The target is a DUF739 family protein, with the sequence: MGYTYDKLRGRIIEKYGSQEKYADVLGISTNSLSKKMTGKTGFSQKDITIWADLLNIDKAEYGEYFFN

The starting antibody Fv, comprising a heavy chain (HC) and a light chain (LC), each numbered sequentially, was: VH: QVQLQESGPGLVKPSQTLSLTCSFSGFSLSSPDNVAGWIRQPSGKGLEWLAHIYFRNYKRYNPSLKSRLTISKDTSKNQVSLKITSVTAADTAVYFCAHRLLGYTGFAYWGQGTLVTVSS VL: DIQMTQSTSSLSASVGDRVTITCRASQSISKHLNWYQQKPGKAVKLLIYYASTLQSGVPSRFSGSGSGTDYTLTISSLQQEDFATYFCQQHYDLPYTFGQGTKLEIK

Predicted starting complex, target first:
Amino acid sequence: MGYTYDKLRGRIIEKYGSQEKYADVLGISTNSLSKKMTGKTGFSQKDITIWADLLNIDKAEYGEYFFN
Amino acid sequence: QVQLQESGPGLVKPSQTLSLTCSFSGFSLSSPDNVAGWIRQPSGKGLEWLAHIYFRNYKRYNPSLKSRLTISKDTSKNQVSLKITSVTAADTAVYFCAHRLLGYTGFAYWGQGTLVTVSS
Amino acid sequence: DIQMTQSTSSLSASVGDRVTITCRASQSISKHLNWYQQKPGKAVKLLIYYASTLQSGVPSRFSGSGSGTDYTLTISSLQQEDFATYFCQQHYDLPYTFGQGTKLEIK
């Protein structure tokens, strides 16, 4: 019963072209990014804040992207 | 109270490098939520975003100027700097530094601006 | 790049007037729109972010609205201190871009 990240994945592609490019922007490995996108590791409050800024996601939209 | 103050050369000759510094008071750039940036305004013209830098040293530049811009920060001095190489008369403008927090989309704090004139 | 157009470059009004300033984006920006106030010799002031959220310390006579490509800033009862130049700015995609400004002048 994990969250789904389809909308978040779509936003990453829209803004950065690929998850690989976005991982580079974040300064993390593609493996670490994949673990978050598959739900193997969680999003901290700070993770959500940083990702939302980099992806131009407003606080009112967090539910759609991070808690679906 | 957050305050920003720009410092610059005033006059720069064409082809030289323009260096600007923004000093922060009332807030620490070592705090994890900072976004600091540079915006300029040529005389009688609109505002142009140049660059911004995150606390984690990730940087974004205006693509039209990217090859000439370098943004950096020195958290020990609480300063953000901008360099523009190979300046021309088109770089004559008032230069502002500005600050926002992550999660807030607008730059809430701006300096008063510093005029830089590029002239022979 | 996303172009921001403020079709009115100068607007004359009197104290007490209701004033509306418009801004149009060249593509949908999903309310990722800020409004700023600029006065000569003064720091730029953020008024509105995310199209309609009032920045802390900004008087309630300022309001913002809009969606998609069309956005407005409204001053419900103009005060003497509101004579300034107003800019919209999109933050949907980089580079951030500003409208050319609307100068609000005393009649």

Nothing was measured at the bench; all structures and effects on binding are computed predictions.

The first round tested LC Y50->T in CDR-L2, where the tyrosine rested against target D58. The ranking was essentially unchanged, and the starting design remained the incumbent. Threonine still met D58, while HC Y58 picked up a contact with target L26. The aromatic ring was apparently unnecessary for touching this aspartate.

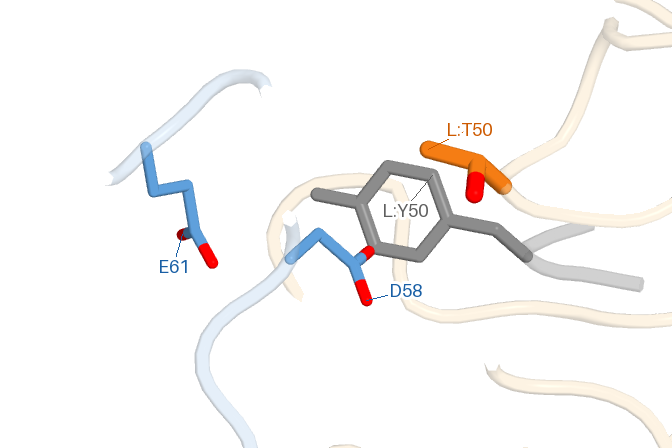
LC Y50->T beside target D58 and E61, with the old side chain in gray, the new one in orange and target residues in blue. Here and below, any dashes link polar atoms that lie close in one sampled model; only those that persist from model to model count as bonds in the text.

HC Y58->N replaced a CDR-H2 tyrosine that lay against target V25. Predicted affinity decreased, and the tyrosine was kept. The variant could not be placed reliably on the target, so its contacts are unknown, but a small polar amide is plausibly a poor partner for a nonpolar surface.

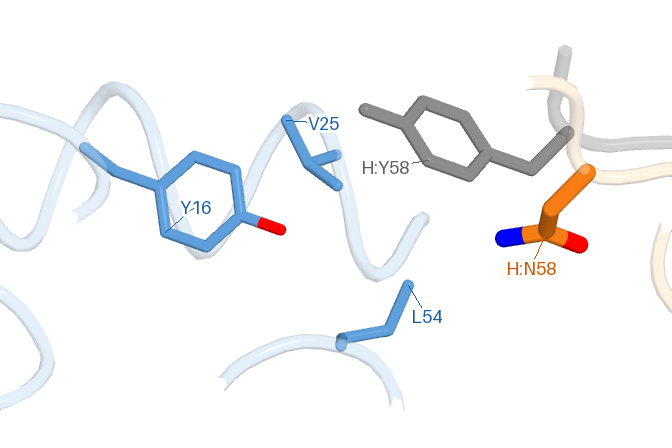
HC Y58->N with target Y16, V25 and L54.

In CDR-H1, HC P32->D altered a proline that had no consistent contact with the target. The variant ranked better and became the incumbent. The aspartate formed a salt bridge with target K46. Elsewhere, HC Y58 reached target L26, and LC Y96 gained a hydrogen bond to target N56 as LC Y92 lost its backbone bond to that residue. Pairing opposite charges at a previously unused position is the likeliest source of the gain.

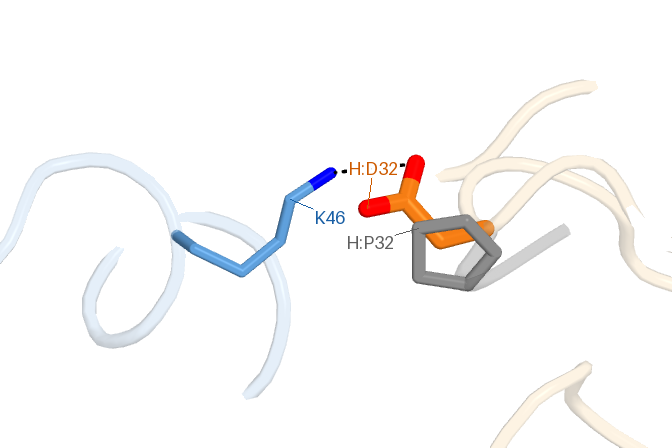
HC P32->D next to target K46.

The next round combined HC G103->Y + LC S30->R. The glycine, in CDR-H3, hydrogen-bonded through its backbone to target D53, whereas the CDR-L1 serine had no stable partner. The pair underperformed badly in silico and was discarded. No dependable binding geometry emerged. A bulky ring may have crowded the close approach of the loop, although this round alone could not separate the two mutations.

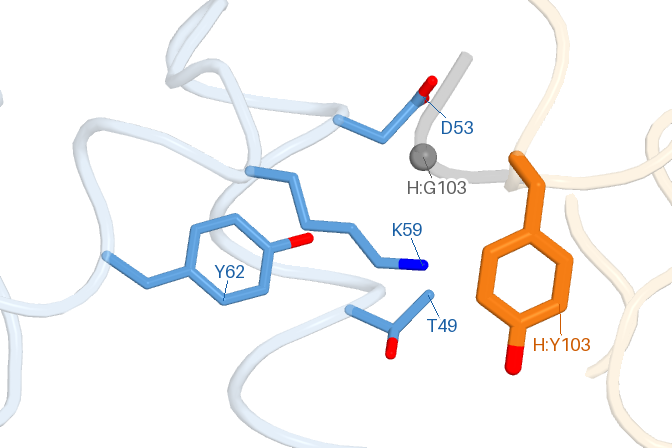
HC G103->Y among target T49, D53, K59 and Y62.

HC G103->Q changed only the glycine whose backbone bonded to target D53. Predicted affinity fell sharply, and the incumbent stood. Again the model could not settle on a complex. Since a flexible polar side chain was enough to do this, the position probably needs the small size or backbone freedom of glycine, which could also account for the preceding result.

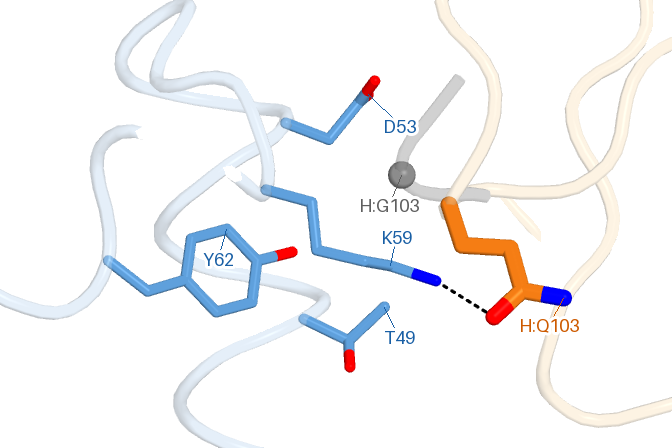
HC G103->Q among target T49, D53, K59 and Y62.

HC Y54->L + LC H32->Y involved both chains. The CDR-H2 tyrosine hydrogen-bonded to target D53 and lay against target D53 and L54; the CDR-L1 histidine touched target N56 and bonded to its backbone. The combination ranked worse and was dropped. The new LC tyrosine engaged target N56, I57, D58 and E61, but the HC leucine only touched target D53. That aspartate gained a hydrogen bond from HC H52 and lost the one from HC G103, while HC R60 shifted from target Y16 to L54. Disturbance around D53 may have outweighed the added LC contacts, though neither mutation was tested alone.

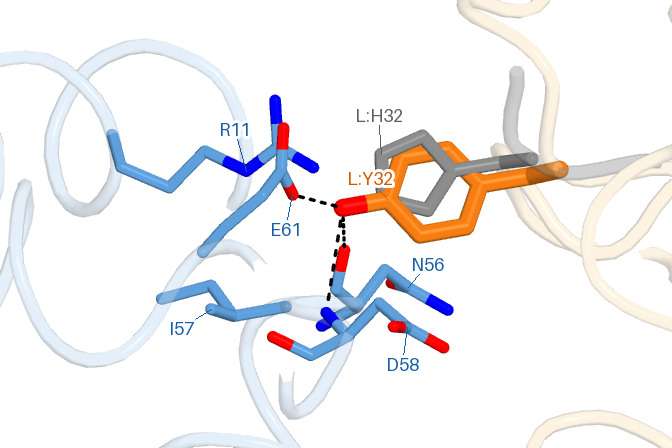
LC H32->Y with target R11, N56, I57, D58 and E61.

LC D93->P substituted a CDR-L3 aspartate that only grazed target K15. The mutation was computed to be strongly unfavorable and was not kept. The resulting complex was too uncertain to interpret. Proline restricts the backbone and removes its amide hydrogen, so it may have distorted the loop that presents neighboring LC Y92 to target E14 and K15.

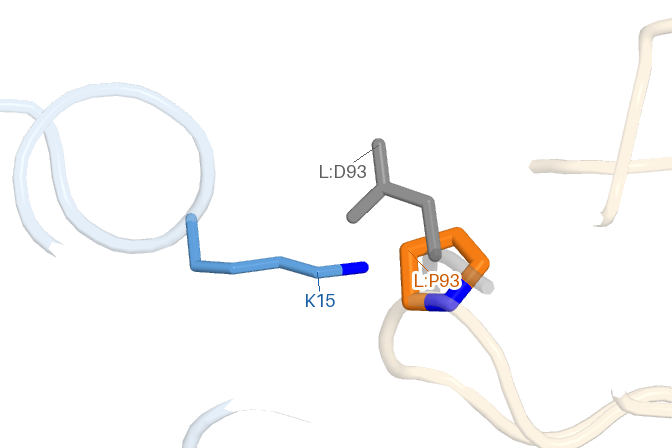
LC D93->P near target K15.

LC S30->T added a methyl group to the CDR-L1 serine, which made no lasting contact with the target. Predicted affinity held about level, leaving the incumbent in place. Threonine likewise found no partner, suggesting that this position lies too far from the target for a conservative change to matter.

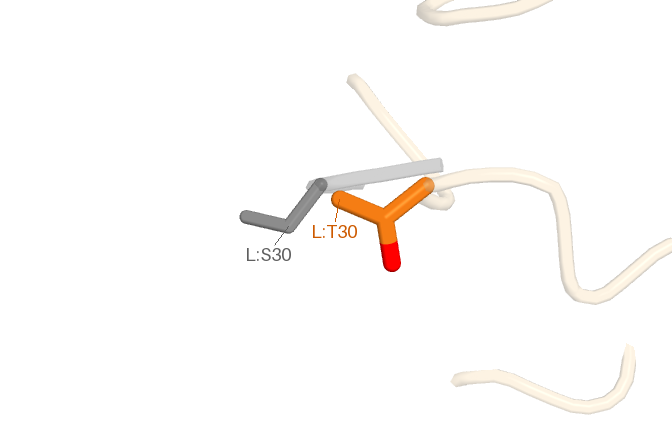
LC S30->T, with no target residue near enough to be drawn.

HC Y58->I returned to the CDR-H2 tyrosine, which in the incumbent touched target L26, I50 and L54. This variant outperformed the incumbent in silico and replaced it. Isoleucine nestled against target V25, L26 and L54. HC R56 gained a salt bridge to target D47, HC R60 reached target V25, and HC D32 added a backbone hydrogen bond with target K46. Lost were the packing of HC Y104 against target K59 and the bond from LC Y96 to target N56. A branched hydrocarbon seems to fit this nonpolar patch better than tyrosine or asparagine, perhaps letting the surrounding loop settle as well.

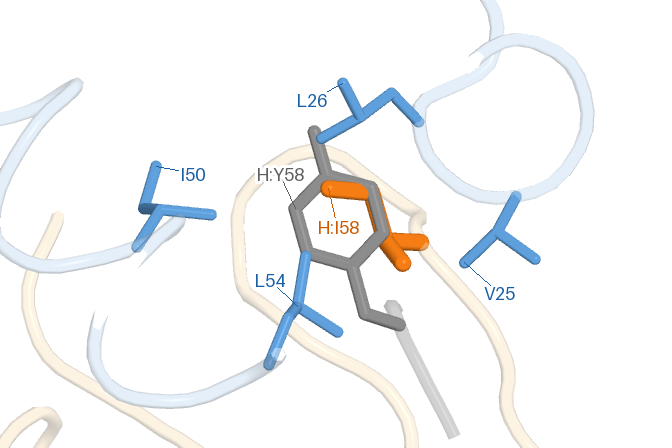
HC Y58->I with target V25, L26, I50 and L54.

HC D33->I removed a CDR-H1 carboxylate that lightly brushed target K46. The design ranked worse, so the aspartate stayed. Isoleucine made no regular contact, HC D32 lost its backbone bond with target K46, and HC F55 parted from target K46 and I50. The aspartate may therefore act indirectly, supporting the arrangement of its neighbors or adding negative charge near the lysine.

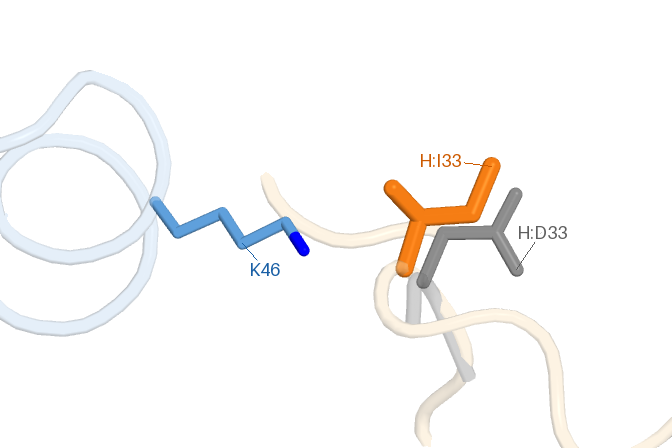
HC D33->I near target K46.

In CDR-H3, HC L102->D exchanged a leucine that sat against target T49, I50 and D53. The exchange was computed to be unfavorable and was rejected. The new aspartate made only glancing contact with target D53 and K59, and the backbone bond between HC D32 and target K46 disappeared. The likely costs were lost nonpolar packing and a negative charge placed beside the target's own carboxylate.

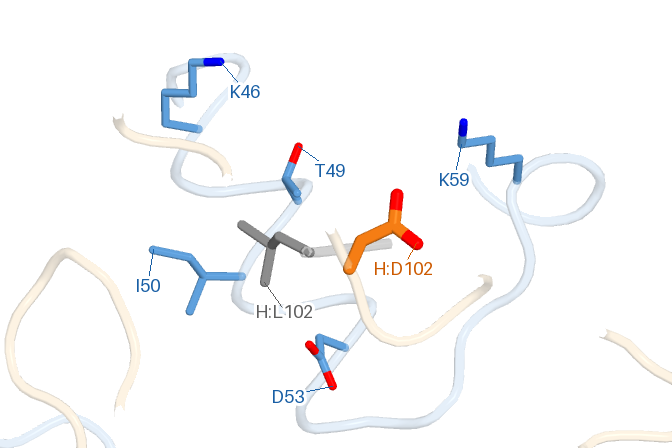
HC L102->D with target K46, T49, I50, D53 and K59.

LC Y50->V revisited the CDR-L2 tyrosine lying against target D58. It ranked about even with the incumbent, which was retained. Valine scarcely reached D58. Together with the threonine variant, this implied that the large ring contributed little that a small branched side chain could not supply.

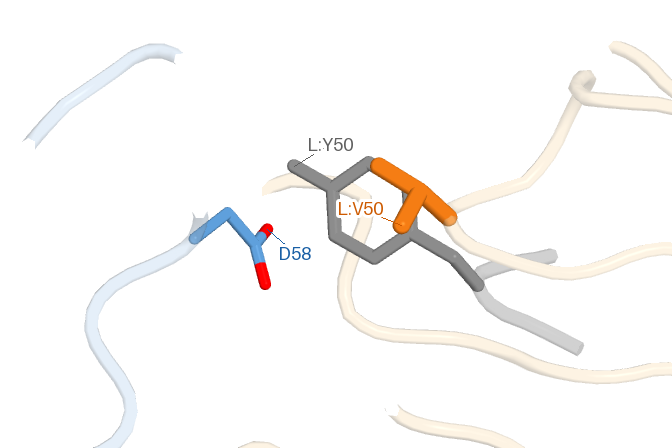
LC Y50->V beside target D58.

HC I58->V + HC L102->D altered two aliphatic residues: the isoleucine on target V25, L26 and L54, and the leucine on target T49, I50 and D53. A large decrease in predicted affinity followed, and neither mutation was kept. Valine held L26 and L54 but lost V25. The aspartate again only skimmed target D53 and K59, and HC D32 again lost its backbone bond with target K46. Because HC L102->D alone had cost less, the valine probably added to the penalty by covering less of the nonpolar patch.

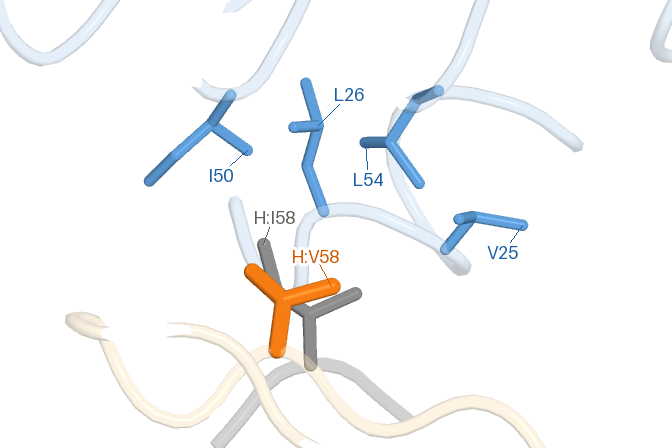
HC I58->V with target V25, L26, I50 and L54.

HC R56->F replaced the CDR-H2 arginine that formed a salt bridge with target D47 and leaned on target I50. The variant underperformed in silico and was set aside. Phenylalanine preserved the I50 contact but could not pair with D47. HC D32 and F55 lost packing against target K46, and HC R60 left target V25, although LC H32 gained a hydrogen bond to target E61. Nonpolar bulk was apparently no substitute for the charge pair.

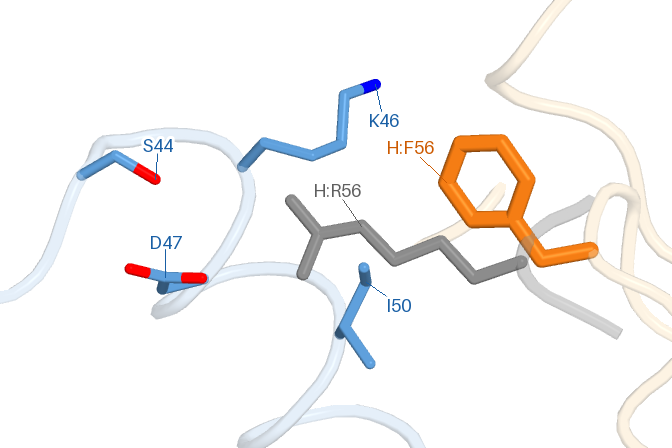
HC R56->F with target S44, K46, D47 and I50.

LC H32->Q + LC Y50->I changed the histidine bonded to the backbone of target N56 and the tyrosine resting on target D58. Predicted affinity increased, and both mutations passed into a new incumbent. Glutamine kept the backbone bond, isoleucine kept the D58 contact, and LC Y96 regained its hydrogen bond to N56. The pair may have seated the LC more comfortably on this target loop, but their own contacts do not explain the gain, and neither can be credited separately.

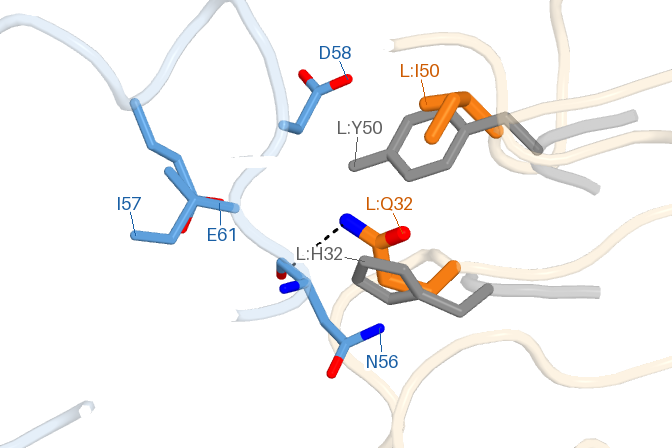
LC H32->Q + LC Y50->I with target N56, I57, D58 and E61.

HC Y54->F + LC I50->G took the hydroxyl from the tyrosine that bonded to target D53 and touched target D53 and L54, and the side chain from the isoleucine on target D58. The result ranked far worse, and the incumbent was unchanged. Phenylalanine kept the packing without the hydrogen bond, and glycine had no persistent contact. The salt bridge from HC R56 to target D47 vanished, as did packing of HC D32 on target K46 and of HC I58 on target L26. A new contact from LC Y92 to target R11 and a salt bridge from LC D93 to target K15 did not compensate. Either mutation, or both, may have shifted the Fv on the target.

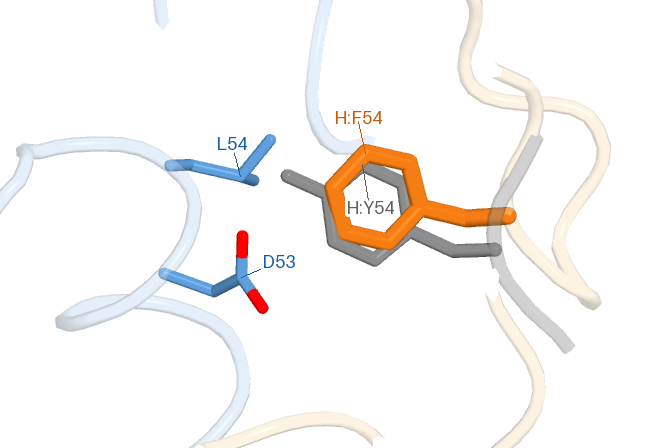
HC Y54->F beside target D53 and L54.

The best design overall carried HC P32->D + HC Y58->I + LC H32->Q + LC Y50->I. It ranked far better than the start and had a confidently predicted interface. Its sequence was: VH: QVQLQESGPGLVKPSQTLSLTCSFSGFSLSSDDNVAGWIRQPSGKGLEWLAHIYFRNIKRYNPSLKSRLTISKDTSKNQVSLKITSVTAADTAVYFCAHRLLGYTGFAYWGQGTLVTVSS VL: DIQMTQSTSSLSASVGDRVTITCRASQSISKQLNWYQQKPGKAVKLLIYIASTLQSGVPSRFSGSGSGTDYTLTISSLQQEDFATYFCQQHYDLPYTFGQGTKLEIK

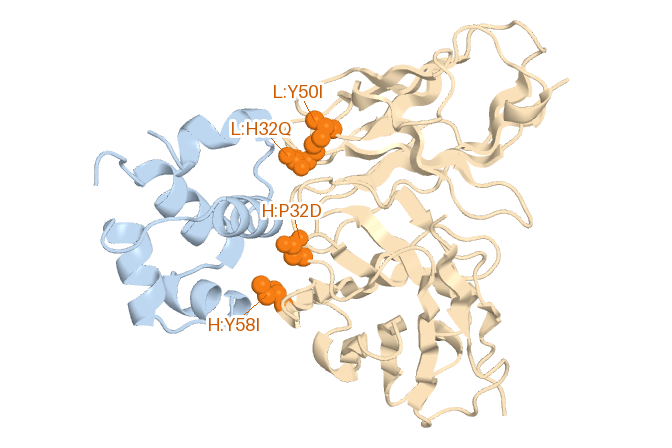
The whole final complex, with the target in pale blue, the binder in pale orange and side chains that differ from the start as orange spheres.

Against this target, the predictions favored a binder that surrounded target D53 with polar partners: a salt bridge from HC R100, a hydrogen bond from HC Y54 and a backbone bond from HC G103. Beside these, they favored aliphatic side chains on the helical surface, with isoleucine at HC 58 covering target V25, L26 and L54, and leucine at HC 102 covering target T49 and I50. HC F55 and R60 extended that packing. Complementary charges were preferred nearby, namely an acid at HC 32 for target K46 and arginine at HC 56 for target D47.

On the LC side, the favored design held target N56 through hydrogen bonds from LC Q32, H91 and Y96, while LC Y92 bonded to target E14 and K15. LC 50, facing target D58, accommodated aromatic or branched side chains.

The predictions disfavored replacing glycine with a large residue at HC 103, a small polar residue at HC 58, an acid at HC 102, proline at LC 93, and nonpolar substitutes for HC D33 or R56. Shortening HC I58 or replacing HC Y54 also looked costly, although that evidence came only from combined mutations.